Researcher: A glutamine in a target loop touches both chains of this antibody Fv. The target is an ADF-H domain-containing protein from rosids.

Target: MAVHDECKLKFLELKAKRNHRFIVFKIDEKIQQVTVERVGSPQESYEDFTKSLPADECRYAVFDFDFTTSENVQKSKIFFIAWYV

Starting antibody: VH: DVQLQESGPSLVKPSQTLSLTCSVTGDSISGYYWSWIRKFPGNRLEYMGYVGDSGNTYYNPSLKSRISITRDTSKNQYYLDLNSVTTEDTATYYCANLARYYWGQGTLVTVSA VL: DIVLTQSPATLSVTPGNSVSLSCRASQSVALNLHWYQQKSHESPRLLIKYATTLQSGIPSRFSGSGSGTDFTLSINSVETEDFGMYFCQQAFDNPVTFGGGTKLEIK

Structure prediction before any mutation:
């Protein structure tokens, strides 16, 4: 299955800038490609993200989990998420 | 039934710190992002920043590090401190959850000698 | 910052007529564009989220369209309760930004 160029560009943008909370990818069956469905705003939490996923459809996502260490240092980690029905 | 209510002084003198409280009822503030927004005379809206689900923060660079946003999950409140205010900081201040689209009623703060 | 430009600044309309409000972004915000109504002395009320999704409890005479940089809020058959300010908001990138607003007033 091919990956639409927008997916690669959005992931690279997120990785470099950390400017989106998440990206949701969808399989477009008509063109047999993975496409960007939604870009999560910085004001969305992980709970907001999970509530937005379809109950009966598969999705892939990358999520920038933002946190503060015990030394009061702000950090983030990017997770790959596979949502299965 | 989530409600946000701003509270704090309506008048602040120049060079002082503007301090506001947002009290949240109907849900816990844990696990979400909470914002401050202000509306100037003339209806221009400015995003000020947030405190996030782990206590992480973002501040609009336009505020030049004058801003601090904090929270107290045991009181279900979050706070705005804006240092060194001038008359240009006169605005209606809103607390909000922009992912769930909850807004407080807004509180007018006037900065005047 | 992503600049949102709303036009026109003021719309005068007779109740019963339809209107369209424009919001243009200085760069693509994908579908991360929301529309709010704000009446005097009230907090903003969400009308449309993610460019096209009607918020629960909002009358169906409101609709949104567009993606990327060009967005439209449409009101079919304006009612007297619809007069007030309308703002677009992008939630694509920090800082969140708002349009300058369109005032909808009675003709």
């Amino acid at each position: 299955m091919a990956v639409h160029d927008e997916c690669k560009l959005k992931f690279l943008e997120l990785k470099a800038k950390r400017n989106h909370r998440f990206i949701v990818f969808k399989i477009d069956e008509k063109i047999q490609q993975v496409t960007v469905e939604r870009v999560g705003s910085p004001q969305e939490s992980y709970e907001d993200f999970t509530k937005s996923l379809p109950a009966d459809e598969c999705r892939y996502a990358v999520f920038d989990f933002d946190f503060t260490t015990s030394e009061n240092v702000q950090k983030s980690k990017i997770f790959f998420i596979a949502w299965y029905v | 039934d989530v409600q946000l209510q701003e509270s704090g002084p309506s008048l602040v003198k120049p060079s002082q710190t503007l301090s506001l409280t947002c009290s949240v009822t109907g849900d816990s503030i844990s696990g979400y992002y909470w914002s401050w927004i202000r509306k100037f005379p003339g209806n221009r809206l400015e995003y000020m920043g947030y405190v996030g689900d782990s206590g992480n923060t973002y501040y609009n660079p336009s505020l030049k590090s004058r801003i601090s946003i904090t929270r107290d999950t045991s009181k279900n409140q979050y706070y705005l401190d804006l240092n060194s205010v001038t008359t240009e900081d006169t605005a209606t201040y809103y607390c909000a959850n922009l992912a769930r689209y909850y807004w407080g009623q807004g509180t007018l703060v006037t900065v005047s000698a | 910052d992503i600049v949102l430009t709303q036009s026109p600044a003021t719309l005068s309309v007779t109740p019963g007529n339809s209107v369209s409000l424009s919001c243009r972004a200085s760069q693509s915000v994908a579908l991360n564009l929301h529309w709010y109504q704000q009446k005097s002395h009230e907090s903003p009320r969400l009308l449309i989220k993610y460019a096209t999704t009607l918020q629960s409890g909002i009358p169906s005479r409101f609709s949104g369209s567009g993606s990327g940089t060009d967005f439209t809020l449409s009101i079919n058959s304006v009612e007297t309760e619809d007069f007030g300010m309308y703002f677009c908001q992008q939630a694509f990138d920090n800082p969140v930004t708002f349009g300058g607003g369109t005032k909808l007033e009675i003709k």

Modeller: That is Gln43. Numbering is sequential along each chain; HC and LC mark the antibody's heavy and light chains, and unmarked residues are the target's. All structures and outcomes here are computed, not measured. Each mutant is compared with the best design so far, the reference.

Researcher: HC Gly31 hydrogen-bonds through its backbone to Ser45, HC Tyr33 bonds to Arg21, LC Ala30 has no stable contact, and LC Asp93 touches Asn19. Does HC G31Y/Y33F with LC A30S/D93E help or hurt?

Modeller: It is predicted to help, and becomes the reference. HC Tyr31 adds contact with Glu47, while HC Phe33 loses the hydrogen bond but still covers Arg21 and Gln43 through Ser45. HC Asp53 gains a bond to the Tyr46 backbone. No single substitution can be credited.

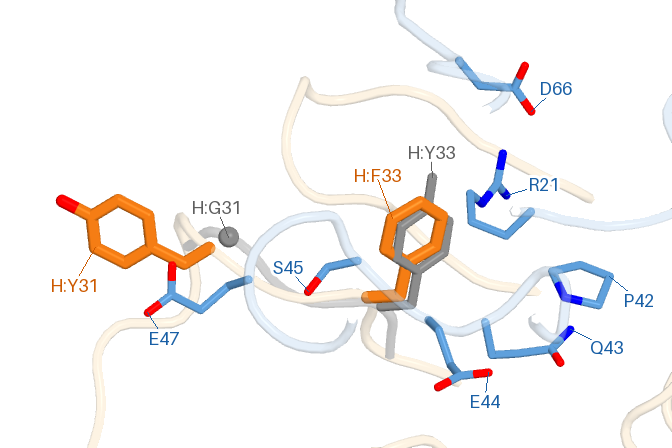
HC G31Y/Y33F near Arg21, Ser45 and Glu47, with old side chains gray, new ones orange and target residues blue. In every panel, a dashed line is a polar contact in that particular model; a bond that most other predictions lack is treated as absent in the text.

Researcher: HC Asn56 rests against Asp66. How would binding shift with HC N56S?

Modeller: No shift is expected. Serine bonds to Thr68 and the Phe67 backbone, but contacts lost by HC Tyr31 and HC Asp53 may offset that.

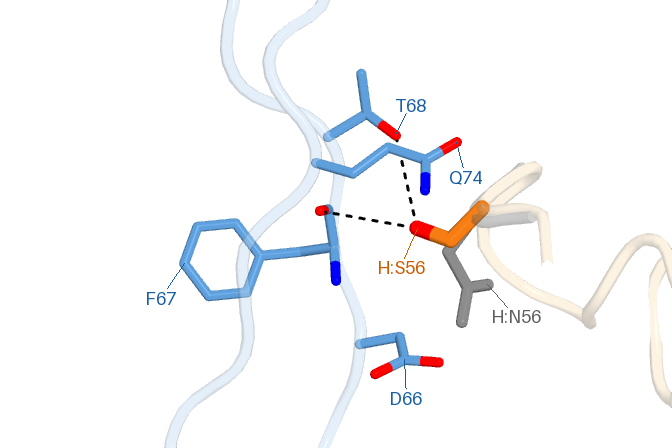
HC N56S near Asp66, Phe67 and Thr68.

Researcher: LC Glu93 only grazes Asn19 and Pro42. Does LC E93N leave affinity intact?

Modeller: Yes, predicted affinity is intact. Asparagine also just brushes Asn19, so charge here probably matters little.

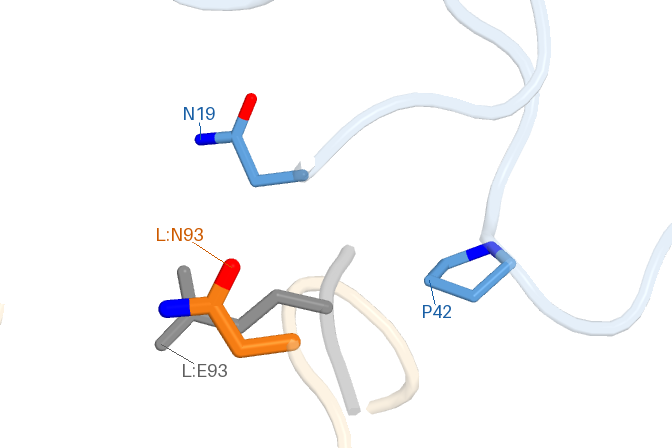
LC E93N near Asn19 and Pro42.

Researcher: HC Tyr31 meets Ser45 and Glu47; HC Tyr32, Glu47, Asp48 and Lys51; HC Tyr50, Arg21 and Gln43; and LC Phe92, His20. Is HC Y31F/Y32V/Y50K with LC F92I an improvement?

Modeller: No, a large predicted step backward. LC Ile92 still holds His20, but HC Val32 shifts to Ser45 and HC Lys50 to the Pro42 backbone. Losing the tyrosine bonds to Lys51 and Arg21 may contribute.

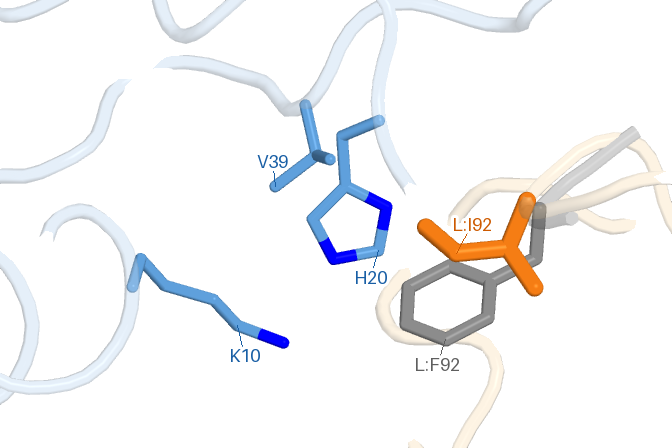
LC F92I near His20 and Val39.

Researcher: LC Tyr50 hydrogen-bonds to Arg38 and Glu44. Does LC Y50R help or hurt?

Modeller: It helps in the prediction and joins the reference. Local contacts don't explain why: arginine loses both bonds and sits near the similarly charged Arg38. The benefit may be indirect, since HC Ser54 now touches Asp66, and HC Asn56 bonds to Thr68 and the Phe67 backbone.

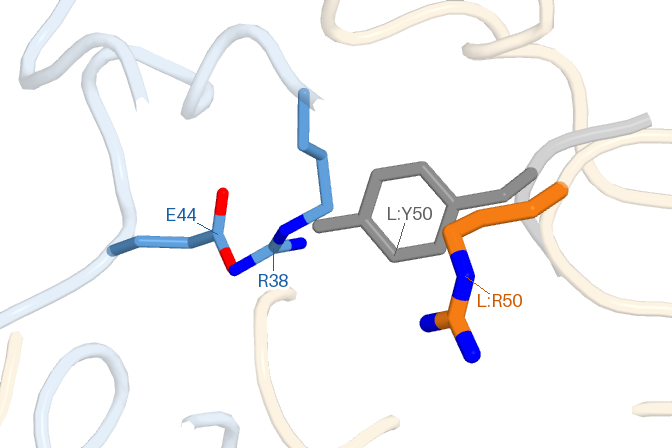
LC Y50R near Arg38 and Glu44.

Researcher: HC Asn56 also touches Asp66 and Gln74 and bonds to the Lys75 backbone. How would binding shift with HC N56T?

Modeller: Modelled binding hardly moves. Threonine trades asparagine's hydrogen bonds for one to Asp66. With the serine result, that suggests several small polar residues fit.

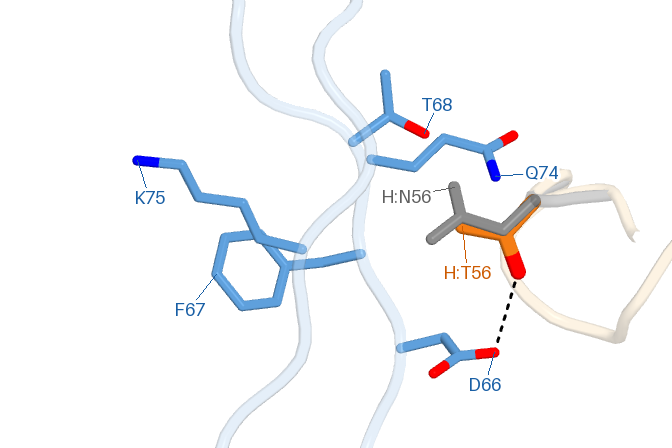
HC N56T near Asp66, Thr68 and Gln74.

Researcher: HC Tyr32 bonds to Lys51, HC Ser35 grazes Gln43, HC Ser54 touches Asp66, and HC Arg100 lies near Lys51. Does HC Y32L/S35G/S54L/R100S leave affinity intact?

Modeller: No, predicted affinity drops sharply. No reliable binding arrangement emerges, so contacts cannot identify the cause.

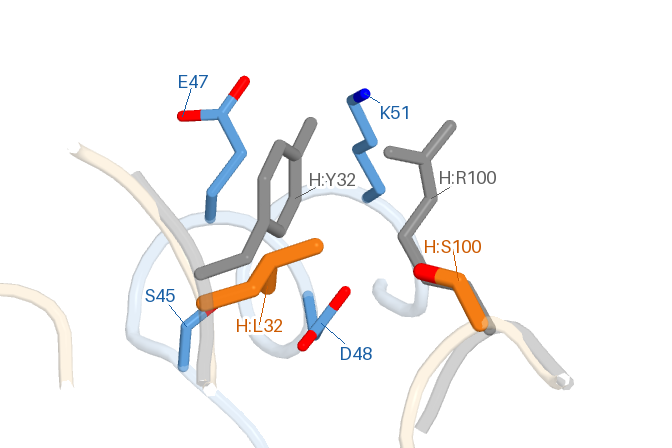
HC Y32L/R100S laid onto the reference pose, near Glu47, Asp48 and Lys51.

Researcher: HC Tyr32 and HC Tyr50 bond to Lys51 and Arg21 respectively, LC Arg50 neighbours Arg38, and LC Ala91 skims Ser41 through Gln43. Is HC Y32R/Y50K with LC R50Y/A91Y an improvement?

Modeller: No, it is predicted to be far worse, and its placement is uncertain. It removes two interface rings and undoes an earlier gain, any of which might matter.

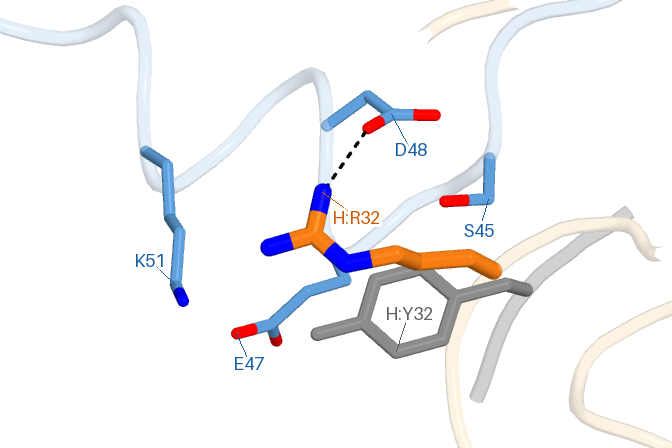
HC Y32R near Glu47, Asp48 and Lys51.

Researcher: HC Phe33 and HC Tyr50 meet Arg21 and Gln43, HC Asp53 meets Ser45 and Tyr46, and HC Asn56 holds the strand around Thr68. Does HC F33Q/Y50V/D53S/N56Q help or hurt?

Modeller: It hurts predicted binding badly, leaving no trustworthy complex. Lost aromatic packing is a plausible but unisolated cause.

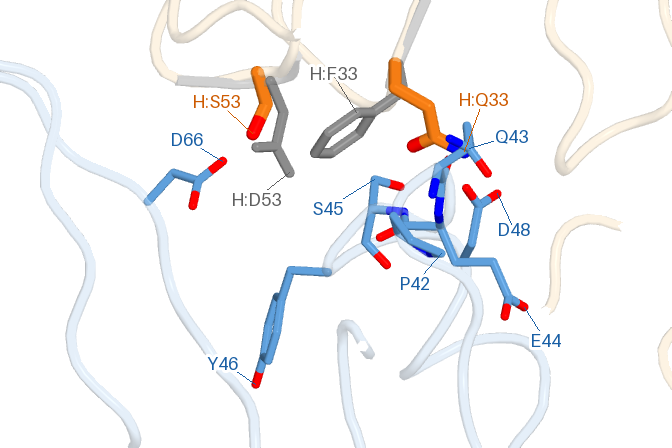
HC F33Q/D53S overlaid on the reference pose, near Gln43, Ser45 and Tyr46.

Researcher: HC Tyr32 lies against Glu47 and Asp48 while bonding to Lys51. How would binding shift with HC Y32F alone?

Modeller: It is expected to weaken. Phenylalanine keeps the packing but loses the Lys51 bond, suggesting that the hydroxyl matters. HC Asn56 also loses its bonds to Phe67 and Thr68.

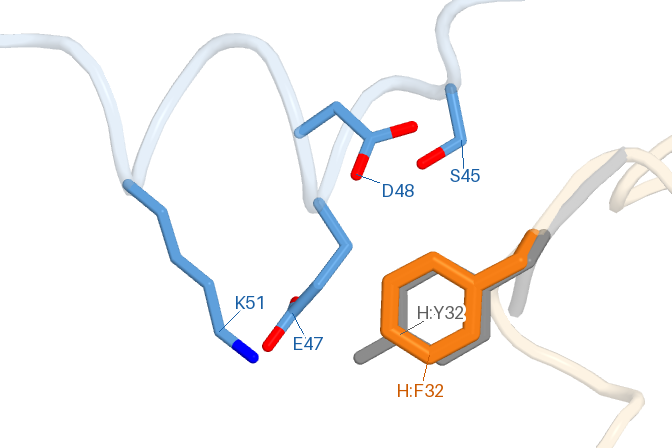
HC Y32F near Glu47, Asp48 and Lys51.

Researcher: HC Tyr31 and HC Tyr32 share Glu47, HC Ser35 brushes Gln43, and HC Thr57 bonds to Gln74. Does HC Y31L/Y32L/S35R/T57L preserve affinity?

Modeller: No, computed affinity falls steeply, with no dependable placement. Leucine side chains cannot hydrogen-bond to Lys51 or Gln74, which may be part of the reason.

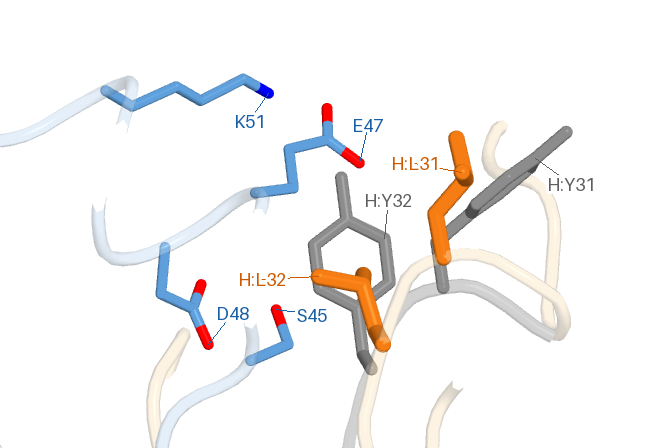
HC Y31L/Y32L near Ser45, Glu47 and Lys51.

Researcher: HC Tyr31 touches Glu47, and its backbone bonds to Ser45. Is HC Y31F alone an improvement?

Modeller: No, the prediction is roughly equal. Both contacts survive, so this hydroxyl seems dispensable.

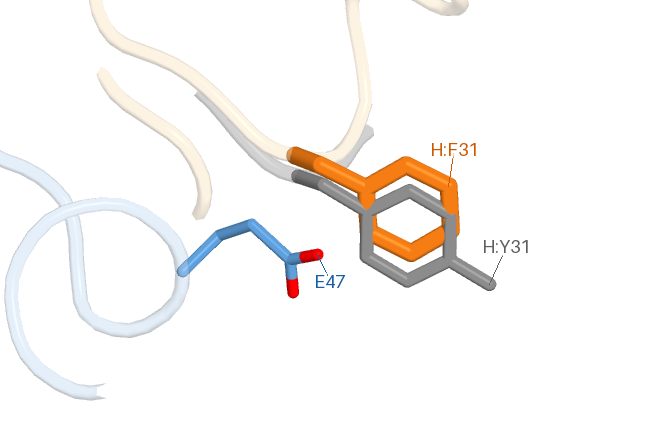
HC Y31F beside Glu47.

Researcher: Back at HC Tyr32, against Glu47, Asp48 and Lys51, does HC Y32E help or hurt?

Modeller: It hurts modelled binding. Glutamate could in principle pair with Lys51, but finds no lasting contact. The ring is gone, and the two target acids probably repel its replacement.

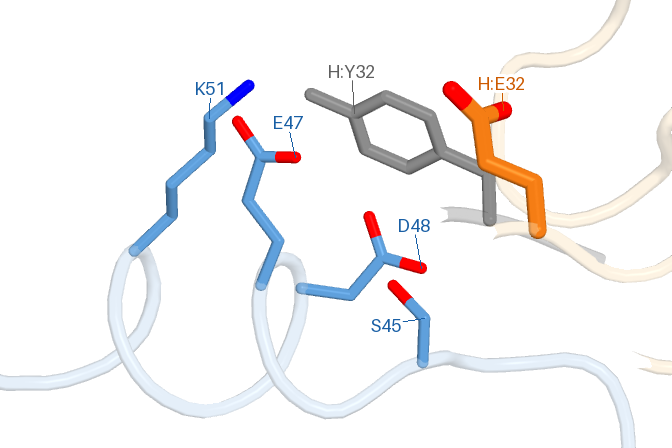
HC Y32E near Glu47, Asp48 and Lys51.

Researcher: HC Tyr32 bonds to Lys51, HC Tyr50 to Arg21 and HC Asn56 to Thr68, while HC Ala99 touches Glu44. How would binding shift with HC Y32F/Y50G/N56F/A99Y?

Modeller: It is predicted to weaken greatly. HC Tyr99 gains a bond to Glu44, but those other bonds vanish, and HC Gly50 loses touch with the target. HC Y32F is unfavorable alone and probably contributes.

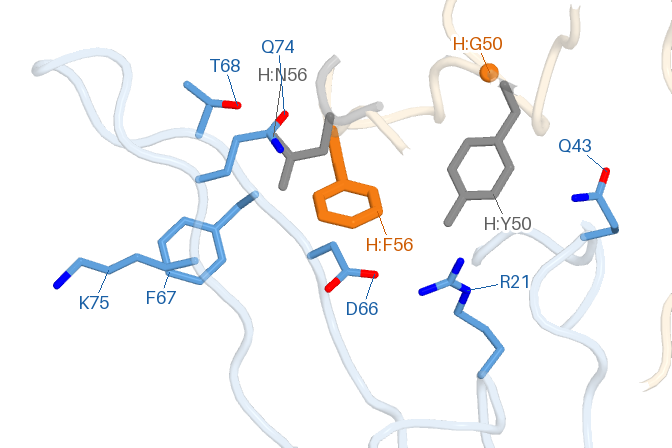
HC Y50G/N56F near Arg21, Gln43, Asp66 and Gln74.

Researcher: HC Tyr31 contacts Ser45 and Glu47. Does reverting it, HC Y31G, leave affinity intact?

Modeller: Yes, in the prediction. The Glu47 contact goes but the backbone bond to Ser45 stays, so the ring apparently adds little.

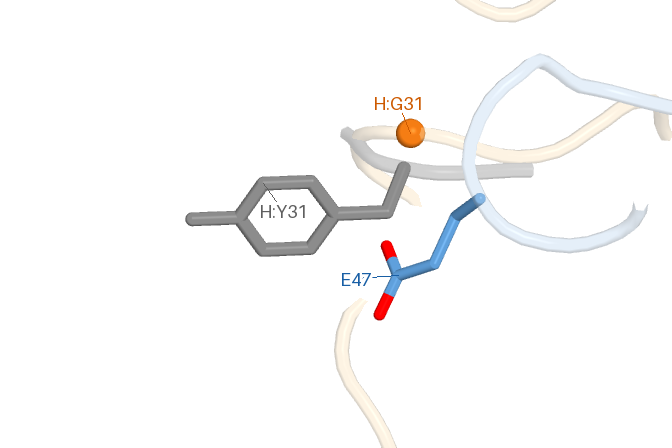
HC Y31G beside Glu47.

Researcher: HC Phe33 covers Arg21 and the Gln43 loop, HC Ala99 touches Glu44, HC Arg100 neighbours Lys51, and LC Phe92 holds His20. Is HC F33M/A99H/R100Y with LC F92L an improvement?

Modeller: No, a major predicted setback. The complex is too uncertain to show which substitution is responsible.

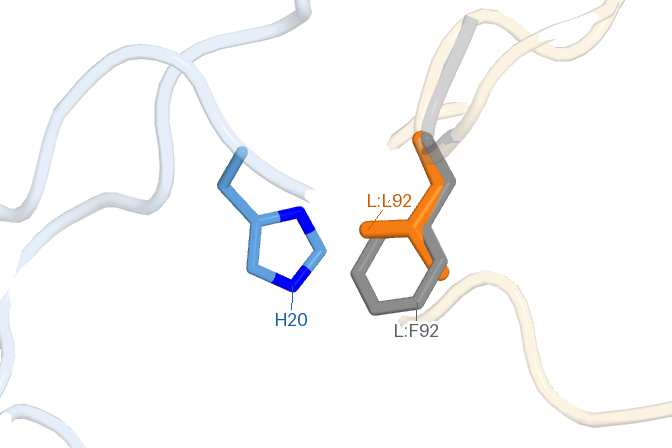
LC F92L superimposed on the reference pose, beside His20.

Researcher: LC Arg50 sits near the positive charge of Arg38. Does LC R50V help or hurt?

Modeller: It hurts predicted binding severely. Valine makes no consistent contact, and HC Tyr31, HC Tyr50 and HC Asp53 lose packing. Since tyrosine also trails arginine, a long polar side chain may help orient the antibody, though the cause remains unclear.

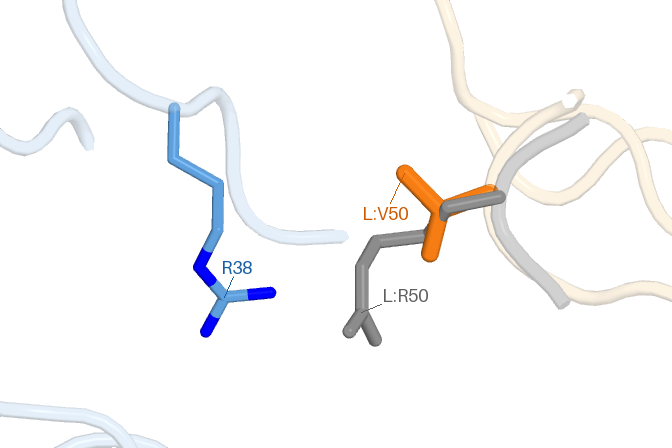
LC R50V beside Arg38.

Researcher: Which design is best overall?

Modeller: The one carrying HC G31Y/Y33F and LC A30S/Y50R/D93E. It is predicted to be far better than the start, with moderate confidence in its interface.

Final antibody: VH: DVQLQESGPSLVKPSQTLSLTCSVTGDSISYYFWSWIRKFPGNRLEYMGYVGDSGNTYYNPSLKSRISITRDTSKNQYYLDLNSVTTEDTATYYCANLARYYWGQGTLVTVSA VL: DIVLTQSPATLSVTPGNSVSLSCRASQSVSLNLHWYQQKSHESPRLLIKRATTLQSGIPSRFSGSGSGTDFTLSINSVETEDFGMYFCQQAFENPVTFGGGTKLEIK

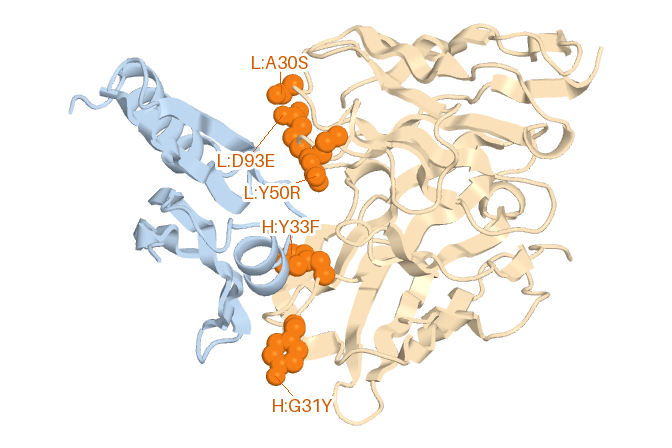
The whole final complex, with the target pale blue, the antibody pale orange and side chains that differ from the start as orange spheres.

Researcher: What does this target want from a binder?

Modeller: The predictions favor tyrosine at HC 32, with its ring against Glu47 and Asp48 and its hydroxyl at Lys51, and arginine at LC 50 despite nearby Arg38. They also support keeping HC Phe33 and HC Tyr50 at Arg21 and Gln43, though only combined substitutions test those rings.

A small polar residue suits HC 56, beside HC Thr57 and its bonds to Gln74. HC 31 seems to work through its backbone, and LC 93 accepts glutamate or asparagine. The predictions argue against phenylalanine or glutamate at HC 32, valine at LC 50, and replacing several contact residues together with the central aromatics.